Designing a nanobody against 3-dehydroquinate dehydratase

The chemical problem at this site was one of mixed character. A largely helical surface displayed phenylalanine, tyrosine and leucine side chains among acidic and basic ones. A binder had to cover the nonpolar groups while leaving each nearby charge with either a partner or access to water. The target was 3-dehydroquinate dehydratase from Enterococcaceae, and the binder was a nanobody of 121 residues. All structures and outcomes described here were predicted by a model, and none was measured.

Target sequence: MSKLKVRNLELGKGKPKVCVPLVAKNFEELFSEALRISQLDCDVIEWRADYFMYAHDERFMKKAAYFVRYAIDDKPLIFTYRTLQEGGGQHIGLDDYIKLNRMMMDTGLVDVVDLEFEMVLEKPSDIMVHAKEKNVKVLLSKHNHLLTPEKNQMYETIKDMYQLGGDISKLSVTPNSQQDVLNVLEISNKVKENHPEIPFVLISMGEMGQLSRMTGELYGSVLTYASNGKYLSAPGQLPISVVREGMEVIGYKRGSK

Starting nanobody sequence: QVQLVESGGGLVQAGGSLRLSCTASGYTGNFPIMAWYRQAPGKERELVAAIDMDGDTYYADSVKGRFTISRDNTKNTVSLQMDSLKPEDTAVYYCNALTGEDDGFYSKKFWGQGTQVTVSS

The two are predicted to dock like this:
């Protein structure tokens, strides 16, 4: 039984779903990339609007969103403006961040909005309630590009995201040793076992952490992020085919396909 | 029920012109996007041109400068003027349109039946 449904996609049922980034700086690139990416063997598309030069223009964003939805048809869409603080492409102030995400919810064209956990905590607002009213799922996210936090801290962060009302809890961390990767897998398993109600993604980034991108069927992550053939949205992302082949090997059951 | 009807296809010599037209009915709102696709035998369907409600357009590289998309919002009609036609433009051309956000479900694309365009050498 799935933990969360987004359009016809069932997260938490079977293998992790493969998400790829849609990245473009202008409208022509955005539409052509969306058309290309819609043909890739991915389950979910994440629009990384932090690279888009018109991301602060409400009217242009609504037009762009229609073209993106047109290009990707009924494929699930995550809208993400990654802040500079968490590794994104452009600066945005807190009030504008909230305004942009609310506006995108209002379009009816996005299925999931990525809201950074720290931004939501810094300014209490009704944005979580607004998402529910618009039937938009919230992915709460946090990125540590420097290190892997202490095990209990990672565990509590995932739980705190859920308690705040996130439909998906996402934590991405950076390994400085193989022990850091093992700690991510251990905490992934602990969340899976102790909190089967929480859809989550826990990633060990970079080349060192690539195992965490292929093992979600065992350890509980509901999404895995792959490159779109031109762009990596985070360090250590692998091509779609590599991720799918790895998941097939790791999830192999005798007599199954 | 949304219904799209294409017209204007036919046989033309290379270098010639054709104008395709498509009228949408059965929807009371505007279509945020209207577009033309084409499919040659043995190939996948490809986007040719798209146009939004404001008249902003997109063209595939293979047709830029030769094809012009336009729309008439009062009649819910989209047209494709095809000039300087080449044998490789031979295909079935399909009209399509995207419904707006207030249809009770997600926005949805609707397709016409297609019209044949054949460009002879």
């Amino acid at each position: 039984m799935s933990k969360l449904k987004v359009r016809n996609l069932e997260l938490g049922k079977g293998k992790p779903k493969v998400c790829v980034p849609l990245v473009a700086k202008n409208f022509e690139e955005l539409f052509s990339e969306a058309l290309r990416i819609s043909q890739l063997d991915c389950d979910v598309i994440e629009w990384r609007a932090d690279y888009f030069m018109y991301a602060h223009d409400e009217r242009f964003m609504k037009k762009a969103a229609y073209f993106v939805r047109y290009a990707i048809d009924d494929k699930p869409l995550i809208f993400t403006y990654r802040t500079l603080q968490e590794g994104g492409g452009q600066h945005i102030g807190l009030d504008d961040y909230i305004k942009l995400n609310r506006m995108m919810m209002d379009t009816g064209l996005v299925d999931v909005v990525d809201l950074e956990f720290e931004m939501v905590l810094e300014k209490p607002s009704d944005i979580m309630v607004h998402a529910k009213e618009k039937n938009v799922k919230v992915l709460l996210s946090k990125h540590n590009h420097l290190l892997t936090p202490e095990k209990n801290q990672m565990y509590e962060t995932i739980k705190d995201m859920y308690q705040l009302g996130g439909d998906i809890s996402k934590l991405s961390v950076t390994p400085n040793s193989q022990q850091d990767v093992l700690n991510v897998l251990e905490i992934s398993n602990k969340v899976k076992e102790n909190h089967p109600e929480i859809p989550f993604v826990l990633i060990s980034m970079g080349e060192m952490g690539q195992l965490s991108r292929m093992t979600g069927e065992l350890y509980g992550s509901v999404l895995t992020y792959a490159s779109n053939g031109k762009y990596l949205s985070a360090p250590g992302q692998l091509p779609i085919s590599v991720v799918r082949e790895g998941m097939e090997v790791i999830g192999y059951k005798r007599g199954s396909k | 029920q949304v219904q799209l009807v294409e017209s204007g296809g036919g046989l033309v010599q290379a270098g010639g012109s054709l104008r395709l037209s498509c009228t949408a009915s059965g929807y009371t709102g505007n279509f945020p996007i209207m577009a033309w696709y084409r499919q040659a035998p043995g190939k996948e369907r490809e986007l040719v041109a798209a146009i939004d409600m404001d008249g902003d357009t997109y063209y595939a590289d293979s047709v830029k400068g030769r094809f012009t998309i336009s729309r008439d919002n009062t009649k819910n009609t989209v047209s494709l003027q095809m000039d300087s036609l080449k044998p490789e433009d031979t295909a079935v051309y399909y009209c399509n349109a995207l419904t707006g956000e207030d249809d009770g479900f997600y926005s949805k694309k609707f397709w016409g039946q297609g019209t044949q365009v054949t460009v002879s050498s």

Residues are numbered sequentially along each chain, not by an antibody scheme. In the starting model, the nanobody's Ile33, Tyr37, Asn96, Leu98 and Lys109 gathered around the target's Tyr70. Its Leu47, Ala50 and Tyr58 covered target Phe31, while its Asp52, Asp54 and Asp56 formed salt bridges with target Lys63. Each trial altered the current lead, meaning the best design up to that point, and was judged against it. All mutations were in the nanobody.

Trial 1. A50R/D54Y/D56E altered CDR2, where Ala50 had packed on target Phe31, Asp54 and Asp56 had paired with target Lys63, and Asp54 had also packed against that lysine. The variant underperformed the starting design in silico by a wide margin. The model could not place it on the target with confidence, so no new contacts could be read. A long, charged arginine may have fitted poorly beside Phe31, and Lys63 lost an acidic partner, but the separate effects of the mutations were unknown.

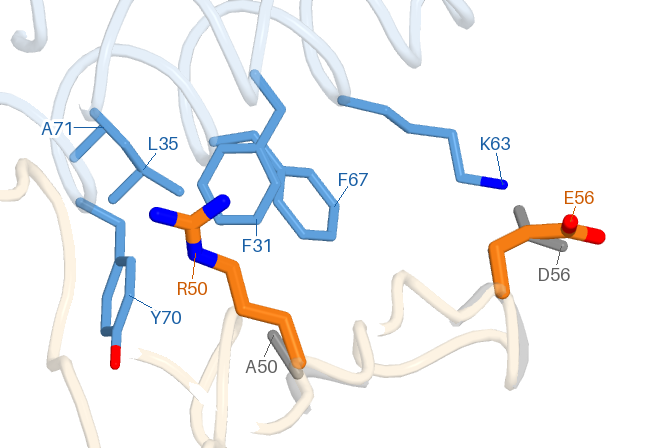
A50R and D56E near target Phe31, Lys63 and Phe67, with the variant overlaid on the earlier pose, old side chains in gray, new ones in orange and target residues in blue. Each close-up shows one of several predicted models, with close polar atoms joined by dashes; the text follows the consensus of the predictions, so the two can differ.

Trial 2. G100F put an aromatic ring on a CDR3 glycine that had only grazed target Tyr66. Predicted affinity fell steeply, and no reliable pose emerged. Glycine takes little room and allows backbone angles that other residues disfavor, so phenylalanine may have crowded the interface or distorted the loop.

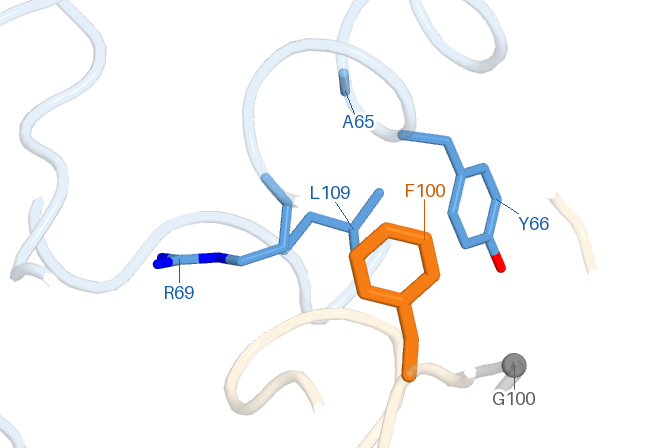
G100F overlaid on the earlier pose, near target Tyr66, Arg69 and Leu109.

Trial 3. I33F enlarged a CDR1 side chain that had rested against target Tyr66, Phe67 and Tyr70. This design fell far below the current lead in predicted affinity. Its position on the target was uncertain. The isoleucine apparently suited the space among those rings in shape as well as in hydrophobicity, and a larger, rigid side chain may not have fitted.

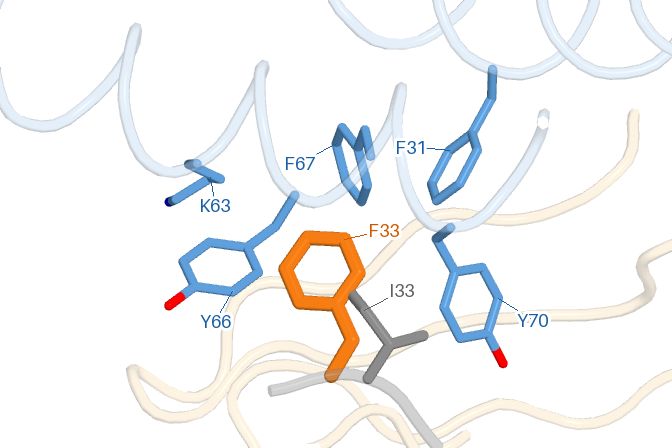
I33F among target Tyr66, Phe67 and Tyr70.

Trial 4. L98W enlarged a CDR3 side chain that had packed on target Tyr66 and Tyr70. The variant outperformed the current lead in silico and replaced it. Trp98 kept both tyrosine contacts and also reached target Arg69. Elsewhere, the nanobody's Glu101 gained packing and a salt bridge with Arg69, while its Tyr37 stopped packing on Tyr70. The broad indole ring probably covered this patch more fully than leucine had, and tryptophan is a common partner for both aromatic rings and arginine.

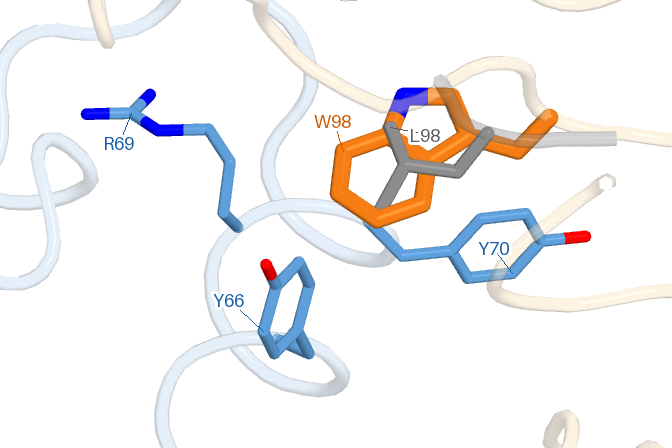
L98W beside target Tyr66, Arg69 and Tyr70.

Trial 5. P32K/E101P/Y106P changed CDR1 and CDR3 together. Pro32 had packed on target Tyr66. Glu101 had formed salt bridges with target Arg7 and Arg69 and packed on the latter, but it also lay near the like charge of target Asp74. Tyr106 had no persistent contact in the current lead. Predicted affinity rose, and all three mutations were carried forward. Lys32 still lay against Tyr66, Pro101 packed on target Leu109, and Pro106 remained free of lasting contacts. The nanobody's Asp56 also gained packing on target Lys63. The prolines may have stiffened CDR3, or losing the repulsion from Asp74 may have helped, but no single mutation could be credited. The Glu101 salt bridges were evidently dispensable in this combination.

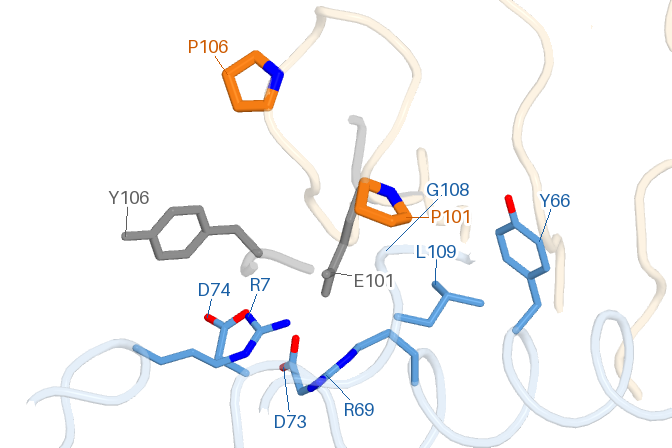
E101P and Y106P, with target Arg7, Arg69, Asp74 and Leu109.

Trial 6. Y58F removed the hydroxyl from a CDR2 tyrosine that had packed on target Glu28 and Phe31. Predicted affinity was essentially unchanged, and the current lead kept its tyrosine. Phe58 touched the same residues, which suggested that the ring supplied the useful contact and the hydroxyl added little.

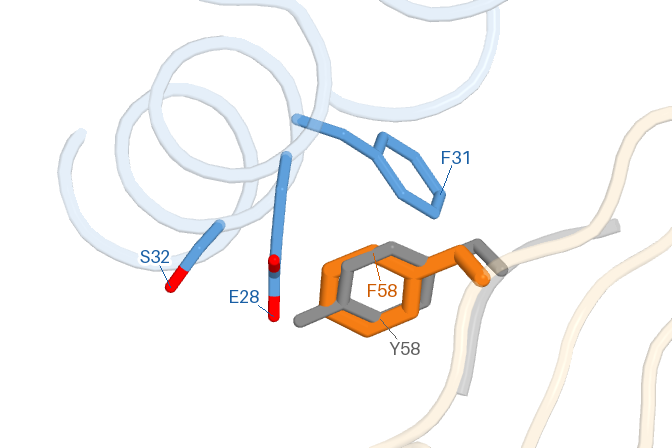
Y58F next to target Glu28, Phe31 and Ser32.

Trial 7. Y58Q exchanged the same ring, which lay on target Glu28 and Phe31, for a flexible amide side chain. The variant underperformed in silico. Gln58 touched target Phe27, Phe31 and Phe67 but no longer Glu28. A polar amide was probably a poor substitute for a flat ring among these phenylalanines, even though it reached new neighbors.

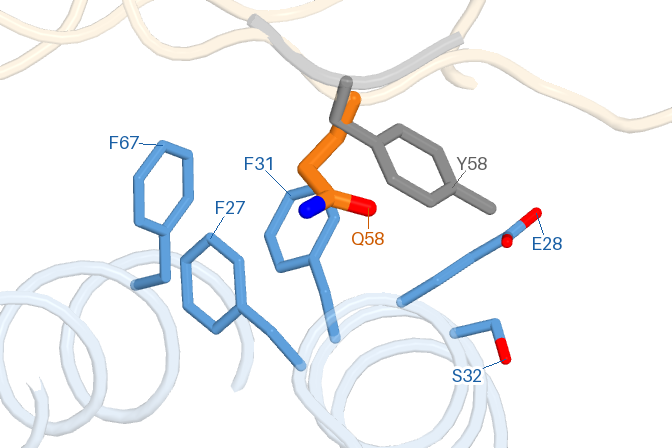
Y58Q with target Phe27, Glu28, Phe31 and Phe67.

Trial 8. Y58N placed a shorter amide where the tyrosine had met target Glu28 and Phe31. Predicted affinity fell relative to the current lead. Asn58 packed on target Phe27 and Phe31 and lost Glu28, while the nanobody's Tyr37 regained its contact with target Tyr70. That recovery apparently did not make up for the missing ring.

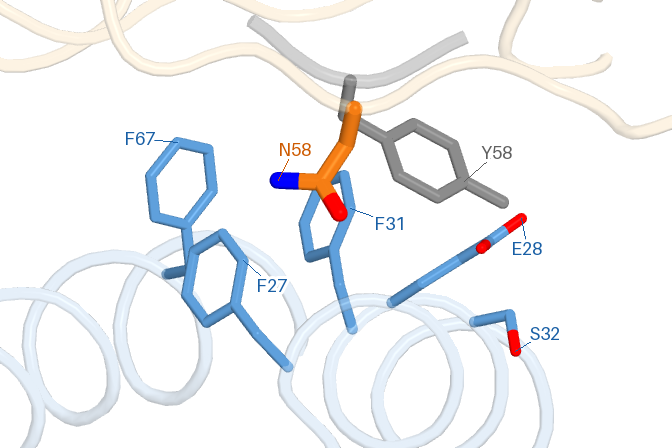
Y58N with target Phe27, Glu28 and Phe31.

Trial 9. Y58V substituted a small, branched hydrocarbon for the tyrosine on target Glu28 and Phe31. In silico, the design underperformed the current lead. Val58 contacted target Phe27, Phe31 and Phe67 and did not reach Glu28. Because valine is nonpolar, polarity alone could not account for the losses at this position. The size and flatness of the ring offered a better explanation.

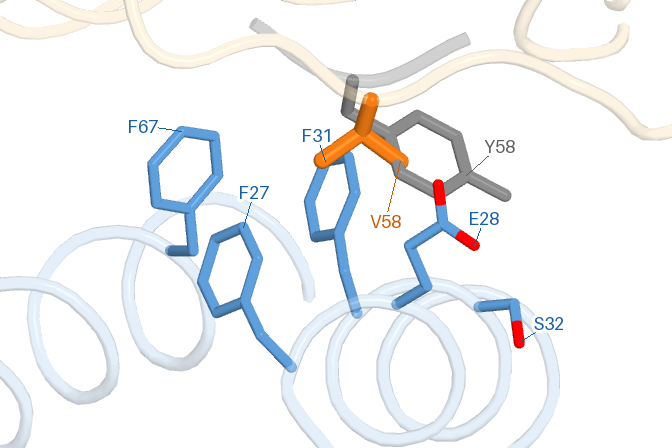
Y58V with target Phe27, Glu28, Phe31 and Phe67.

Trial 10. D103R reversed the charge of a CDR3 residue that had made no lasting contact with the target. Predicted affinity stayed about level, and the mutation was not kept. Arg103 also found no steady partner. The nanobody's Pro101 gained a contact with target Tyr66, and its Asp61 no longer sat close to the like charge of target Glu28, but these shifts brought no clear benefit. The position probably faced solvent, where either charge was acceptable.

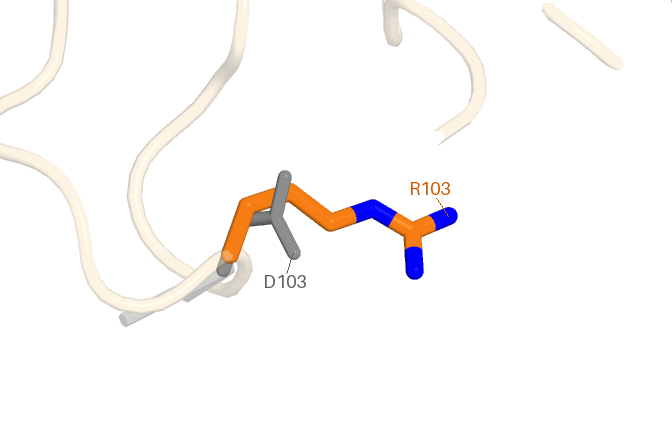
D103R, with no target residue near enough to be drawn.

Trial 11. I33E/Y59N/P101A touched all three CDRs. In the current lead, Ile33 had packed on target Phe67 and Tyr70, Tyr59 had just brushed target Glu28, and Pro101 had rested on target Leu109. The result was a large fall in predicted affinity, with no trustworthy placement of the nanobody. Burying a carboxylate among aromatic rings is costly, so I33E was a plausible cause. That would agree with the need for a well-fitted nonpolar side chain inferred in trial 3, although the other mutations could also have contributed.

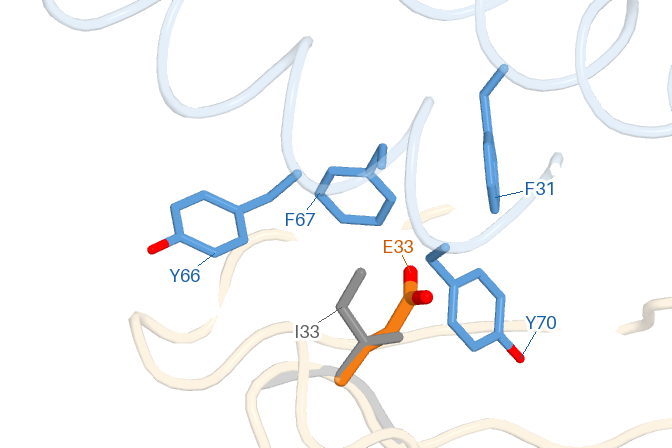
I33E overlaid on the earlier pose, near target Tyr66, Phe67 and Tyr70.

Trial 12. K109N shortened a CDR3 lysine that had hydrogen-bonded to the backbone of target Tyr70 and packed on Tyr70 and Asp73. This variant underperformed the current lead in silico. Asn109 made only glancing contact with those residues, and the hydrogen bond was gone. The nanobody's Asp56 also lost its packing on target Lys63, while its Asp61 moved away from target Glu28. Lysine's length probably let it lie along the tyrosine and still reach the backbone, and its positive charge may have suited the nearby Asp73.

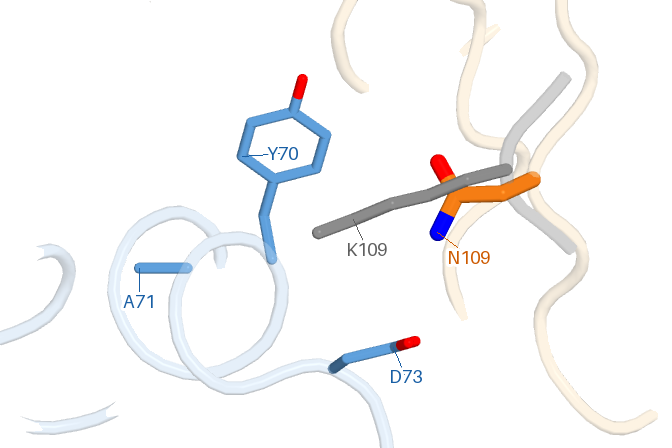
K109N beside target Tyr70, Ala71 and Asp73.

Trial 13. Y58R introduced a long, positive side chain in place of the tyrosine that had packed on target Glu28 and Phe31. Predicted affinity dropped. Arg58 formed no salt bridge with Glu28 and instead lay against target Phe27, Phe31 and Phe67, as glutamine and valine had. An opposite charge nearby thus did not guarantee an ion pair, and the lost aromatic ring was again the likely cost.

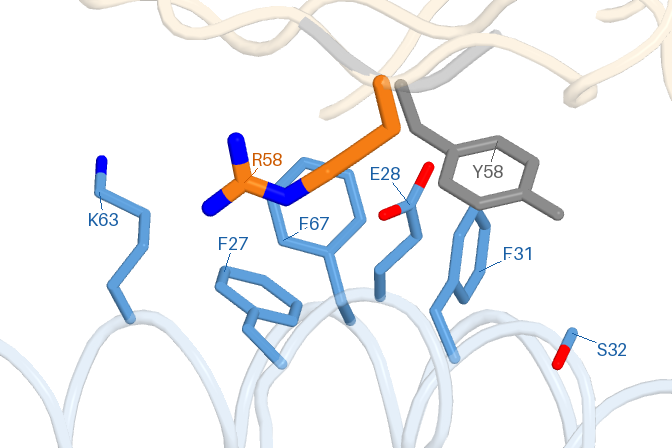
Y58R with target Phe27, Glu28, Phe31 and Phe67.

Trial 14. D52Y/D56E/Y58L reworked CDR2. Asp52 had packed on target Phe67, Asp56 had packed and paired with target Lys63, and Tyr58 had covered target Glu28 and Phe31. The design underperformed badly in silico. Tyr52 packed on Lys63 and hydrogen-bonded to its backbone, Glu56 kept the Lys63 contacts and added a salt bridge to target Arg59, and Leu58 touched Phe31 and Phe67. However, the nanobody's Leu47 and Ala50 both came off Phe31, and its Lys109 lost target Asp73. The new polar contacts seemingly could not repay the poorer coverage of Phe31, though the loss could not be assigned to one mutation.

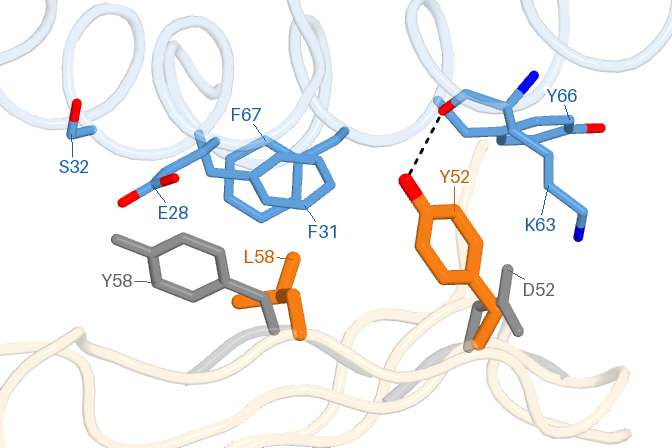
Y58L and D52Y, with target Glu28, Phe31, Lys63 and Phe67.

Trial 15. F105R replaced a CDR3 phenylalanine that had no steady contact with the target. Predicted affinity rose, and the variant became the current lead. Arg105 made no persistent contact either, so the contacts did not explain the gain. An indirect effect on the loop, from swapping a nonpolar ring for a well-solvated side chain, was one possibility.

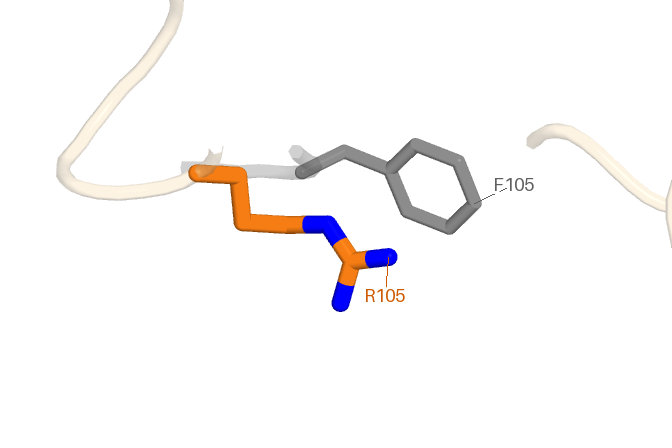
F105R, with the old binder overlaid on the new pose and no target residue near enough to be drawn.

Trial 16. K32R/D54Y/Y58N combined changes in CDR1 and CDR2. Lys32 had packed on target Tyr66, Asp54 had only skimmed target Lys63, and Tyr58 had lain against target Glu28, Phe31 and Ser32. Against the current lead, the variant underperformed in silico. Arg32 kept its packing on Tyr66 and added a hydrogen bond to it, Tyr54 had no lasting contact, and Asn58 touched only target Phe27 and Phe31. The nanobody's Asn96 also lost its packing on target Tyr70. Y58N had lowered predicted affinity by itself in trial 8 and was therefore a likely contributor, but the effects of the other mutations remained unresolved.

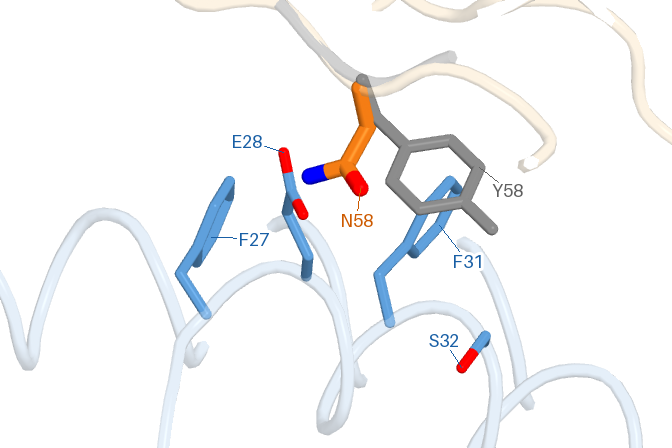
Y58N with target Phe27, Glu28, Phe31 and Ser32.

The best design overall came from trial 15 and carried P32K/L98W/E101P/F105R/Y106P. It far outperformed the starting nanobody in silico, and its interface was predicted with confidence.

Final nanobody sequence: QVQLVESGGGLVQAGGSLRLSCTASGYTGNFKIMAWYRQAPGKERELVAAIDMDGDTYYADSVKGRFTISRDNTKNTVSLQMDSLKPEDTAVYYCNAWTGPDDGRPSKKFWGQGTQVTVSS

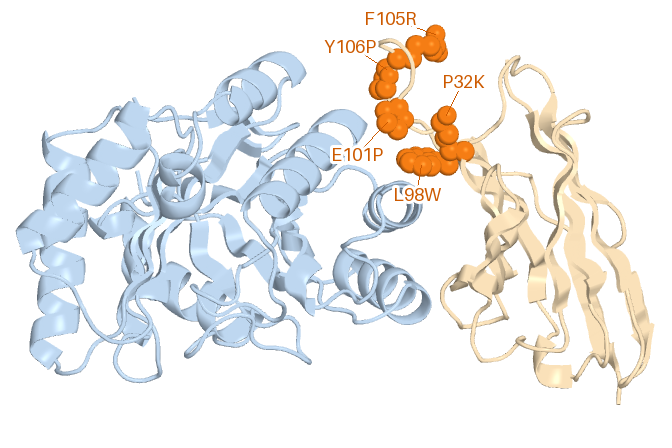
The whole final complex, with the target in pale blue, the nanobody in pale orange and the side chains that differ from the start as orange spheres.

Taken together, the predictions favored close coverage of the target's aromatic residues. On the stretch from target Tyr66 to Tyr70, they favored tryptophan at nanobody position 98, the compact isoleucine at 33, and a long lysine at 109 that reached the Tyr70 backbone. Over target Glu28 and Phe31, they favored an aromatic ring at 58, with tyrosine and phenylalanine about equal. Lys32 on target Tyr66 and Pro101 on target Leu109 were supported only as part of a combination with Pro106, and Arg105 helped without a lasting contact.

Other parts of the final interface were never tested singly. The nanobody's Leu47 and Ala50 packed on target Phe31, and its Tyr37 and Asn96 hydrogen-bonded to target Tyr70. Its Asp52 and Asp56 paired with target Lys63, and its Lys64 with target Glu28.

The predictions disfavored phenylalanine at nanobody positions 33 and 100, a nonaromatic residue at 58, and a short amide at 109. Less certainly, they disfavored charge at 33 or 50. They also argued against accepting new salt bridges or hydrogen bonds at the price of packing on the target's rings.